Target, a type II toxin-antitoxin system HicA family toxin: MPKWKPCKRRVFIKKLVQLDFNVPEPGGRHFYMRHGTKVLTIPTNDEYSVPLLKMMIKELEKLIGRTITLEEWDKL

Starting antibody Fv, numbered sequentially along each chain: VH: EVQLVESGGALVQPGRSLRLSCAASGFTFSSRVMHWVRQAPGKGLEWVSGISSDGSITGYADSVKGRFTISRDNAKNSLYLQVNSLRAEDTALYYCVKDLANGTLSPNGTAYLEYWGQGTLVTVSS VL: DIVMTQFPLSLPVTPGEPASISCRSSQSLQDRNGNLYLDWYLQKPGQSPQLLIYLGSIQASGVPDRFSGSGSGTDFTLKISRVEAEDVGVYYCMQNLQLSTFGQGTRLEIK

Co-folded model of the target and the binder:
Amino acid sequence: MPKWKPCKRRVFIKKLVQLDFNVPEPGGRHFYMRHGTKVLTIPTNDEYSVPLLKMMIKELEKLIGRTITLEEWDKL
Amino acid sequence: EVQLVESGGALVQPGRSLRLSCAASGFTFSSRVMHWVRQAPGKGLEWVSGISSDGSITGYADSVKGRFTISRDNAKNSLYLQVNSLRAEDTALYYCVKDLANGTLSPNGTAYLEYWGQGTLVTVSS
Amino acid sequence: DIVMTQFPLSLPVTPGEPASISCRSSQSLQDRNGNLYLDWYLQKPGQSPQLLIYLGSIQASGVPDRFSGSGSGTDFTLKISRVEAEDVGVYYCMQNLQLSTFGQGTRLEIK
Repeated sequence: MPKWKPCKRRVFIKKLVQLDFNVPEPGGRHFYMRHGTKVLTIPTNDEYSVPLLKMMIKELEKLIGRTITLEEWDKL
Repeated sequence: EVQLVESGGALVQPGRSLRLSCAASGFTFSSRVMHWVRQAPGKGLEWVSGISSDGSITGYADSVKGRFTISRDNAKNSLYLQVNSLRAEDTALYYCVKDLANGTLSPNGTAYLEYWGQGTLVTVSS
Repeated sequence: DIVMTQFPLSLPVTPGEPASISCRSSQSLQDRNGNLYLDWYLQKPGQSPQLLIYLGSIQASGVPDRFSGSGSGTDFTLKISRVEAEDVGVYYCMQNLQLSTFGQGTRLEIK
């Protein structure tokens, strides 16, 4: 049975770029990635625990206006 | 499927001007930051200029500032570089480059040179 | 201006062996959030450059897993875990903090 697993920060960023987010910009006080006019705050952890990842996925879903399944996330 | 086709390179005398063009297809041109990068024959790479997706922000390498002007026409999916007061050291293959980033990213701070055209050759010789 | 220095300038390798290319910047490319504003490009013979690694360690689309980037502050490394014949070419690092500047290139050759 597939399950959500911890995610490295660099992997999370790569997947967001595949979802058409912009790469981070230098000089920001907080780490953000933009999608159009909206921003997603990216925690500075090297790795995201499953609970943190799920919270971040929920925020991501709000920004893009759709759900992201485990299958879709794994394919990214 | 992304295609970037540069044109306008020529052999010219010092002090002359050229207009380089890049025709883009296979992606949403109006959403992407775009760049020009050049490579002198047998030499390394030099970032020249960048322009935001809407054209409102531009950046230039010190070597070309005041002489080159980057512009874009999003209706025509075209990127331009006006190269004025050409010098021998401007001799290079000029690449049109698509940034990985979309939106309003400032070209001054970031350049993620995802996809490169084949280049157009500018030769400046007396 | 941020000066980028690469070494070695020429790197002969045997296929199947690892390779390592170094890049040093004149000032830190690491921001307060830990992002490394350093990219790697490969220019194969007769071809346009291609993006390999961005943000110090993130592989661009279609780049094989054998390519990895690492570093901190001013010191950065591109590693190829097992060199293949198609990996020959000139490797460039580029700082992506301000007004993007390239290193001078490292030529990787099969010996």

All structures and binding outcomes here are predictions from computation, not measurements.

## Variant 1

What is the predicted consequence of heavy A101S/N102K/G103Y for target engagement?

Result: Probably weaker engagement. In the starting design, heavy A101 in CDR-H3 rests against target N22, and heavy N102 hydrogen-bonds to target D20 and N22. Larger side chains may crowd this loop, but the variant cannot be placed reliably, so the cause is uncertain.

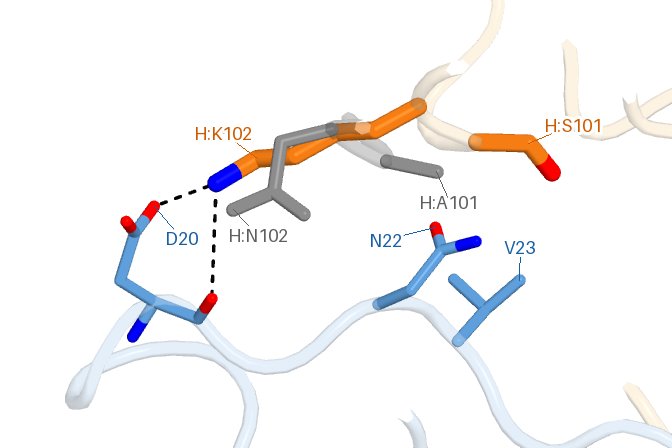
Heavy N102K and A101S near target D20, N22 and V23, with old side chains gray, new ones orange and target residues blue. Here and below, any dashes link polar atoms that lie close in one sampled model; the discussion ignores those that don't recur across predictions.

## Variant 2

Is heavy L100R/S106T with light G34E expected to weaken or strengthen the grip?

Result: It greatly strengthens the predicted grip, and all three replacements carry forward. Heavy R100 keeps leucine's contact with target V17 and adds a hydrogen bond to its backbone, as arginine's long stem and polar tip allow. Heavy T106 and light E34 contribute little direct contact. Light N33 and Y37 gain bonds to the target backbone, while heavy N102 loses those to target D20. No single replacement can be credited.

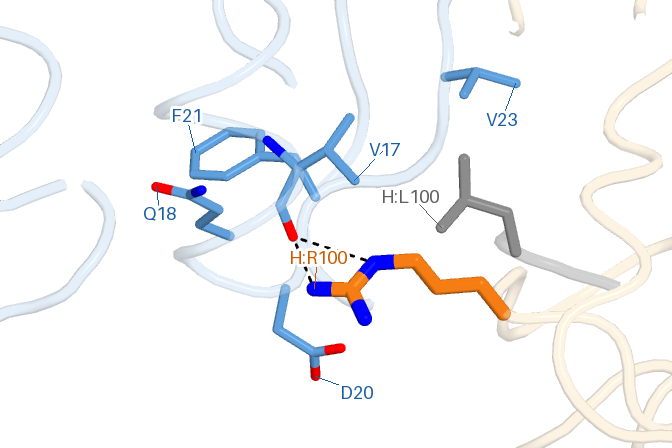
Heavy L100R near target V17, Q18 and D20.

## Variant 3

How does heavy N102F with light N33T/E34G affect predicted binding?

Result: Binding is essentially unaltered, and the best design so far stays. Heavy F102 keeps the main-chain bond to target N22 and lies against target D20, H35 and G36. In CDR-L1, light T33 gives up asparagine's bonds to the target G28 and H30 backbone, while light D31 gains one to target G27. Gains and losses may cancel.

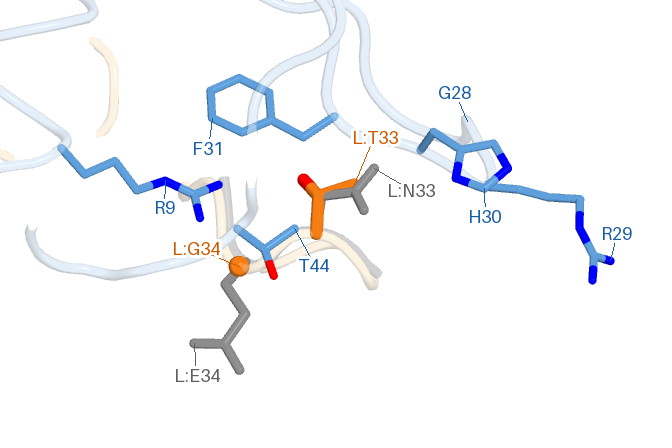
Light N33T and E34G near target R9, G28, H30 and F31.

## Variant 4

Does heavy R100L with light Y37S leave the target bound more firmly in the model?

Result: No, far less firmly. Leucine cannot make heavy R100's side-chain hydrogen bond. Serine removes the light Y37 ring, which covers target P24, E25 and P26 while the tyrosine bonds to their backbone. Either loss could matter, but no dependable pose emerges.

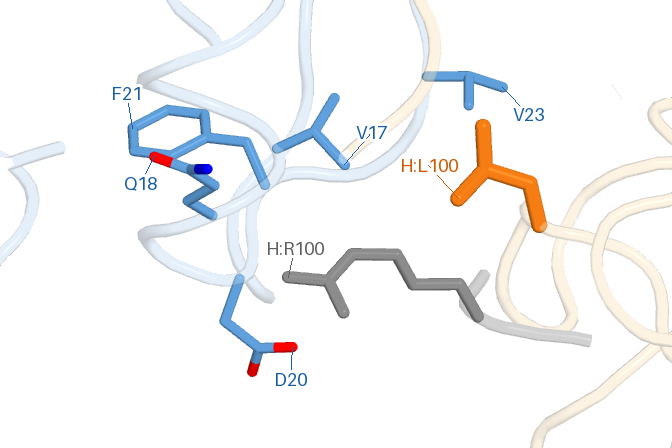
Heavy R100L near target V17, Q18 and D20.

## Variant 5

Does heavy N102S/T110N with light D31E show enhanced predicted affinity?

Result: No, it is sharply diminished. Heavy S102 retains the main-chain bond to target N22, and heavy position 110 shifts from target E25 to P26. Light E31 reaches the target G27 backbone, but light N33 loses its bonds to target G28 and H30. The longer glutamate may unsettle CDR-L1.

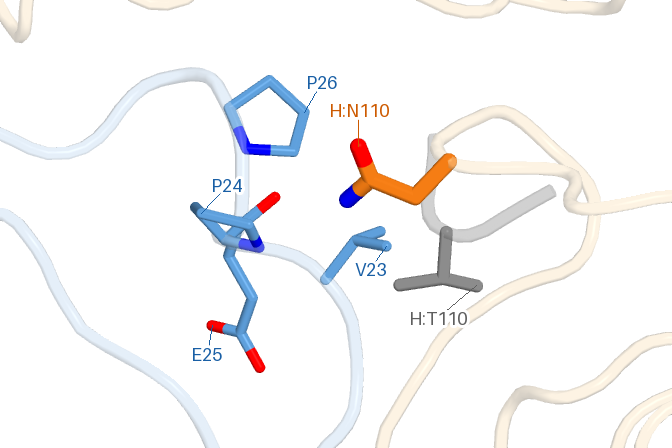
Heavy T110N near target P24, E25 and P26.

## Variant 6

Does light N33Y/I58Y lose or gain predicted affinity?

Result: It loses a great deal. Light Y33 bonds to the target R29 backbone but forfeits bonds to target R9, G28 and H30. Light Y58 meets the same target helix residues as isoleucine: R10, I13 and K14. The rings may be too bulky, and a new salt bridge from heavy R100 to target D20 does not compensate.

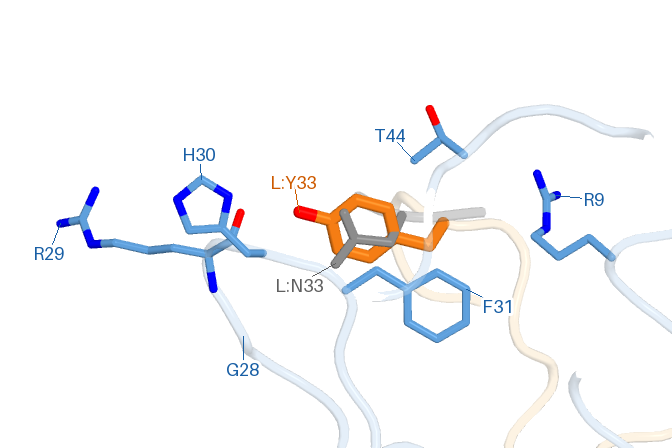
Light N33Y near target R9, R29, H30 and F31.

## Variant 7

What should light Y37K/L55P do to target engagement?

Result: Engagement is probably much weaker. Lysine lacks tyrosine's flat face for target P24 and P26. Proline replaces a leucine lying against target I13 and P24, and may distort CDR-L2. Both explanations are inferences, since the complex cannot be modelled with confidence.

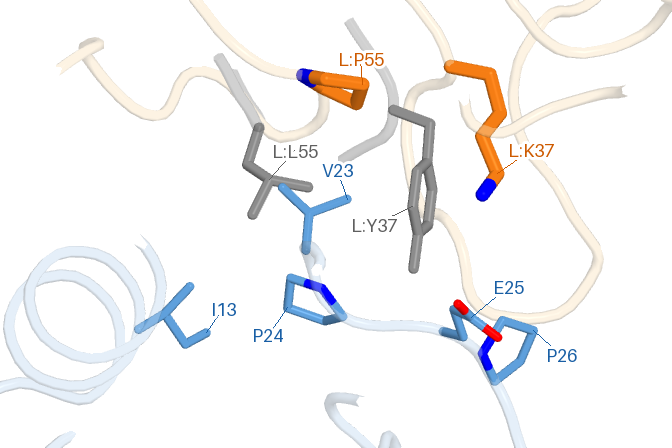
Light Y37K and L55P near target I13, P24 and P26.

## Variant 8

Would light D31S/R32K/L97I weaken or strengthen the modelled grip?

Result: It weakens it greatly. Light S31 still meets target P26, but light K32 only grazes target R29, and light I97 in CDR-L3 loses leucine's hold on target P26. Light N33 also drops bonds to target R9 and G28. Shape seems to matter here even where charge or hydrophobicity is conserved.

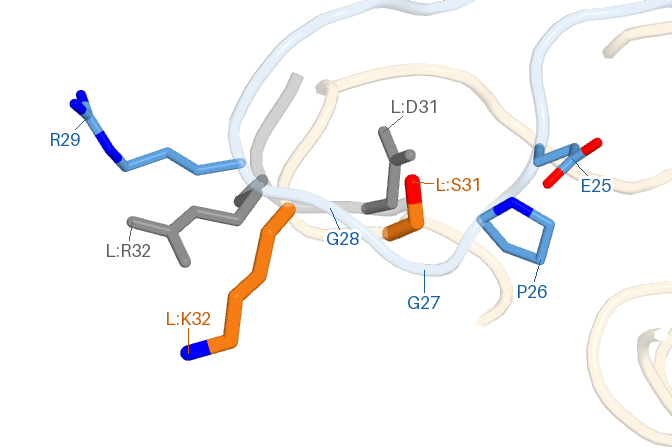
Light R32K and D31S near target P26, G28 and R29.

## Variant 9

What is the expected binding consequence of light N33Q/Y37R/L55M?

Result: Greatly reduced binding, with no trustworthy pose. The replaced residues contact target F31, the P24 to P26 stretch and I13, respectively. Longer, more flexible side chains may fit these surfaces poorly, and the light Y37 ring is again missing.

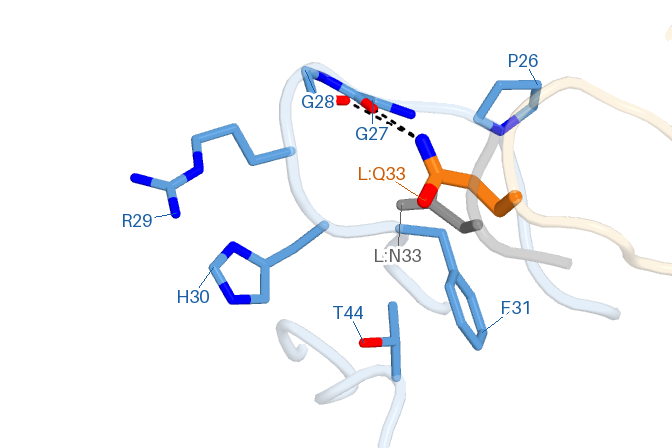
Light N33Q near target G28, H30 and F31.

## Variant 10

Is the target predicted to be held more firmly with heavy A101T/G109F?

Result: Yes, more firmly, and this becomes the best design so far. Threonine's extra bulk turns a glancing contact with target N22 into a close one. Heavy F109 makes no consistent target contact, though neighboring heavy T110 moves from target E25 to V23. Closer packing or a reshaped CDR-H3 could explain the gain.

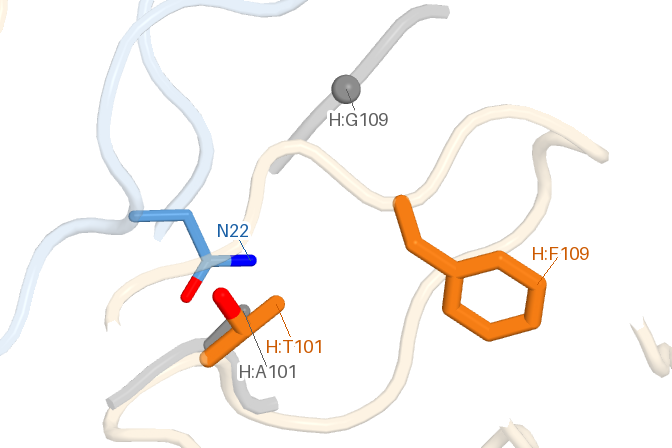
Heavy A101T and G109F, with target N22.

## Variant 11

Is predicted affinity enhanced by light R32S/N35W/Y37F?

Result: No, it is greatly diminished. Light S32 loses contact with target G28 and R29. Light W35 reaches target I13 and I42 but gives up the hydrogen bond to target R9. Light F37 keeps the ring contacts but, lacking a hydroxyl, loses the bonds to the target P24 and E25 backbone. Hydrophobic contact seems a poor substitute for these polar links.

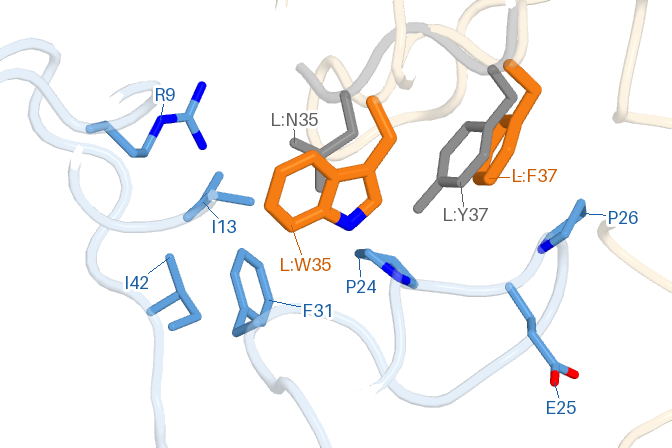
Light Y37F and N35W near target R9, I13, P24 and E25.

## Variant 12

Is heavy R100S/Y112S expected to lose or gain affinity?

Result: A large loss is predicted. Heavy R100 and Y112 cover the hydrophobic target residues V17 and V23, respectively. Serines are probably too short to replace them, although the variant's placement is too uncertain to confirm this.

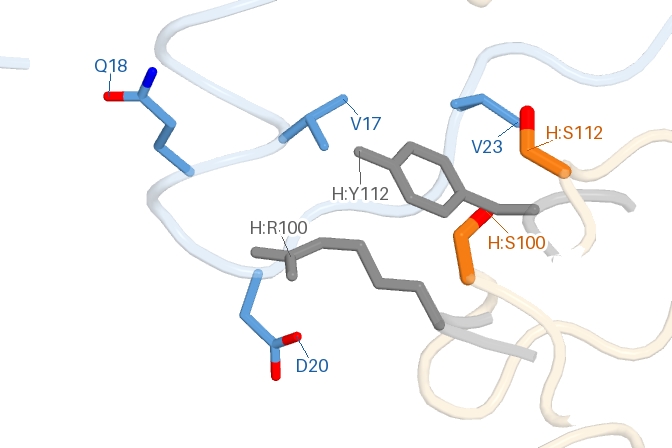
Heavy R100S and Y112S, overlaid on the earlier design's pose, near target V17 and V23.

## Variant 13

What do the predictions say of target engagement with heavy T110L and light D31E?

Result: Probably far weaker engagement. Heavy L110 meets target E25 instead of V23. Light E31 bonds to the target G27 backbone, while light N33 loses its bonds to target G28 and H30, as in variant 5. That repetition casts suspicion on glutamate, but both variants also alter heavy T110.

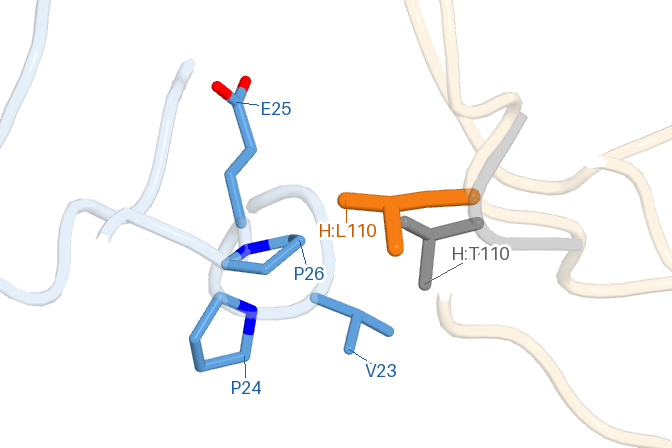
Heavy T110L near target V23, E25 and P26.

## Variant 14

Does heavy T101N/T106G with light N33T weaken or strengthen the predicted grip?

Result: It strengthens it, and these replacements carry forward. Heavy N101 stays against target N22 and adds a hydrogen bond to the target V23 backbone. Heavy G106 bonds through its main chain to target E25, perhaps helped by glycine's flexibility. Light T33 keeps target R9 and F31 but loses the G28 and H30 bonds, while light D31 and Q59 gain bonds to target G27 and K14. The credit cannot be divided among the three.

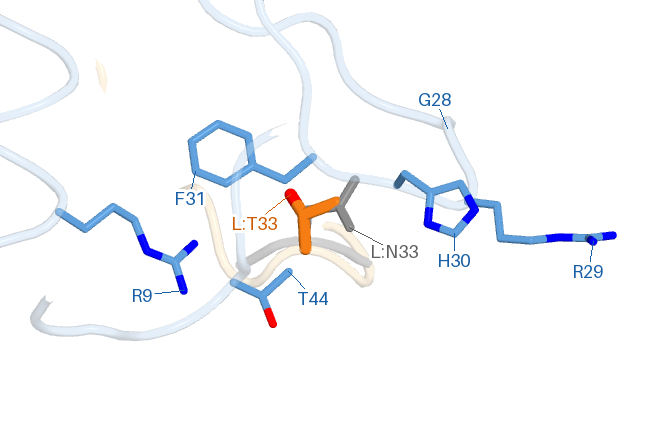
Light N33T near target R9, H30 and F31.

## Variant 15

How does modelled binding respond to heavy R32K/L105Q with light Y54N?

Result: It is greatly reduced. In CDR-H1, lysine fails to keep arginine's salt bridge to target D20, despite its matching charge. Light N54 cannot cover target V17 and V23 as the framework tyrosine does. Heavy position 105 remains marginal, and light E34 loses a salt bridge it makes with target R9 in the best design so far.

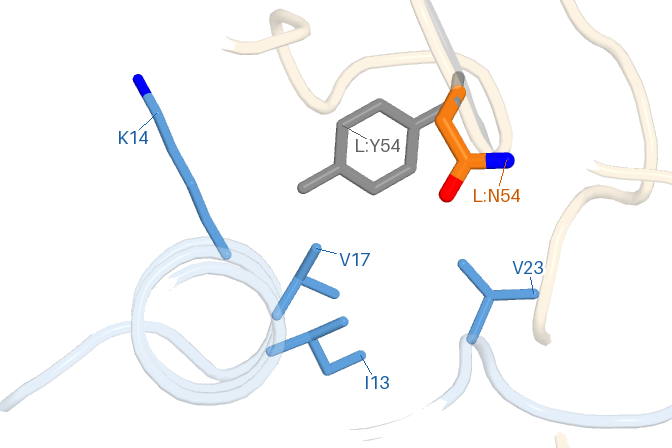
Light Y54N near target V17 and V23.

## Variant 16

Should heavy N102G with light I58V/N96D hold the target more firmly?

Result: No, less firmly by prediction. Heavy G102 keeps the main-chain bond to target N22, and light position 96 still only brushes target P26. The shorter light V58 no longer reaches target I13, which may loosen the fit along the helix. The light E34 salt bridge and the light Q59 bond to target K14 also disappear.

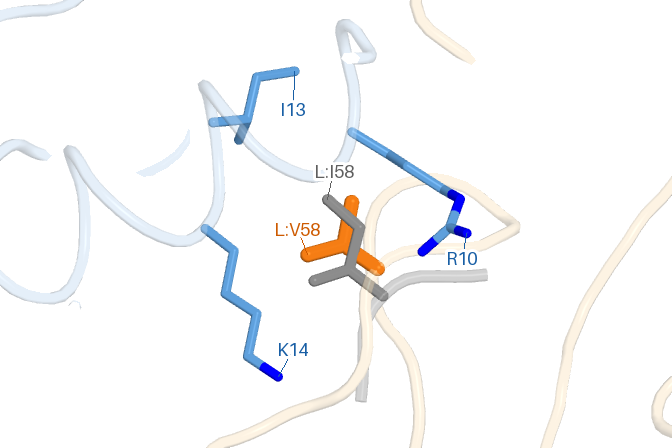
Light I58V near target R10, I13 and K14.

## Variant 17

Does heavy N101K/T104N with light Y54P enhance computed affinity?

Result: No, it falls steeply, and no reliable pose is found. Heavy T104 has little contact to lose. Likelier causes are the loss of heavy N101's short amide beside target N22 and V23, and of the light Y54 ring over target V17 and V23.

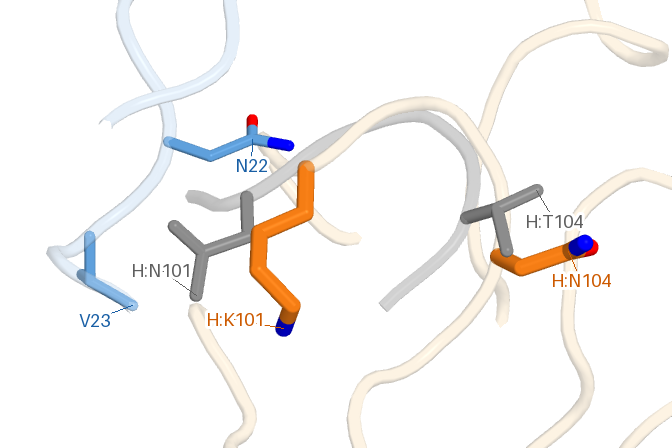
Heavy N101K and T104N near target N22 and V23.

## Variant 18

Does the model show lost or gained affinity for heavy R32F/L105N with light I58R?

Result: Much affinity is lost. Heavy F32 cannot form a salt bridge with target D20, and light R58 would bring positive charge beside target R10 and K14. Heavy L105 has only fleeting contacts to give up. With the pose unresolved, these reasons remain tentative.

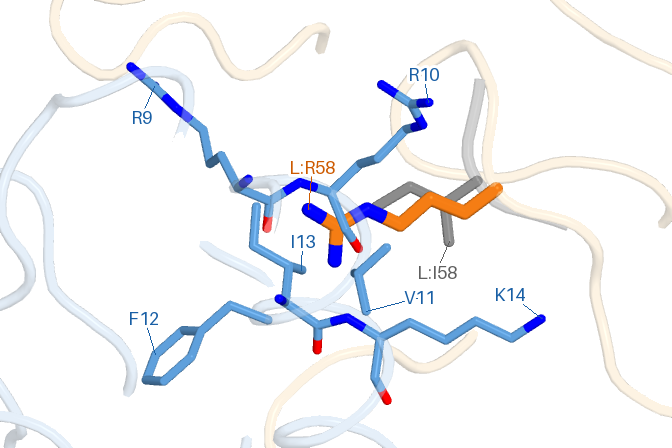
Light I58R, overlaid on the earlier design's pose, near target R10, I13 and K14.

## What the predictions favor

The overall best is variant 14: VH: EVQLVESGGALVQPGRSLRLSCAASGFTFSSRVMHWVRQAPGKGLEWVSGISSDGSITGYADSVKGRFTISRDNAKNSLYLQVNSLRAEDTALYYCVKDRNNGTLGPNFTAYLEYWGQGTLVTVSS VL: DIVMTQFPLSLPVTPGEPASISCRSSQSLQDRTENLYLDWYLQKPGQSPQLLIYLGSIQASGVPDRFSGSGSGTDFTLKISRVEAEDVGVYYCMQNLQLSTFGQGTRLEIK

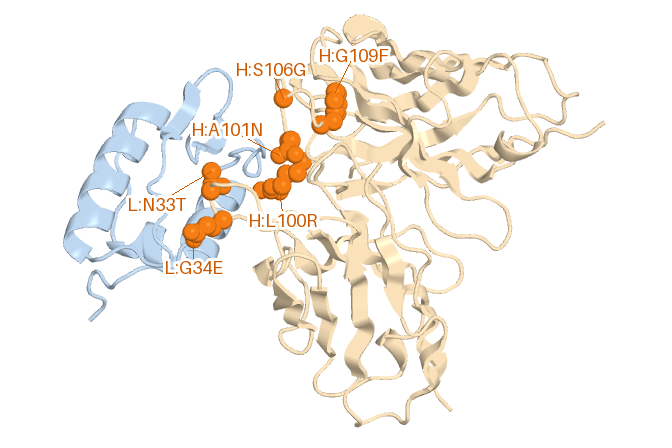
The whole final complex, with the target pale blue, the binder pale orange and side chains that differ from the start as orange spheres.

This design carries heavy L100R/A101N/S106G/G109F and light N33T/G34E. It has a confidently modelled interface and is predicted to bind far better than the start. Because replacements came in groups, preferences at individual positions are inferences.

The predictions favor hydrophobic cover for target I13, V17, V23, P24 and P26, supplied by light Y37, Y54, L55, I58 and L97 and heavy Y112. They also favor hydrogen bonds to the target's backbone, from heavy R100 and N101 and light D31 and Y37. Heavy R32 pairs with target D20, while light T33, E34 and N35 engage target R9. Heavy position 102 keeps its main-chain bond to target N22 with several different side chains.

The changes to avoid are those recurring in variants with poorer predictions: replacing light Y37, light Y54 or either chain's R32, shortening heavy R100, lengthening light D31, and putting residues larger than asparagine at light 33.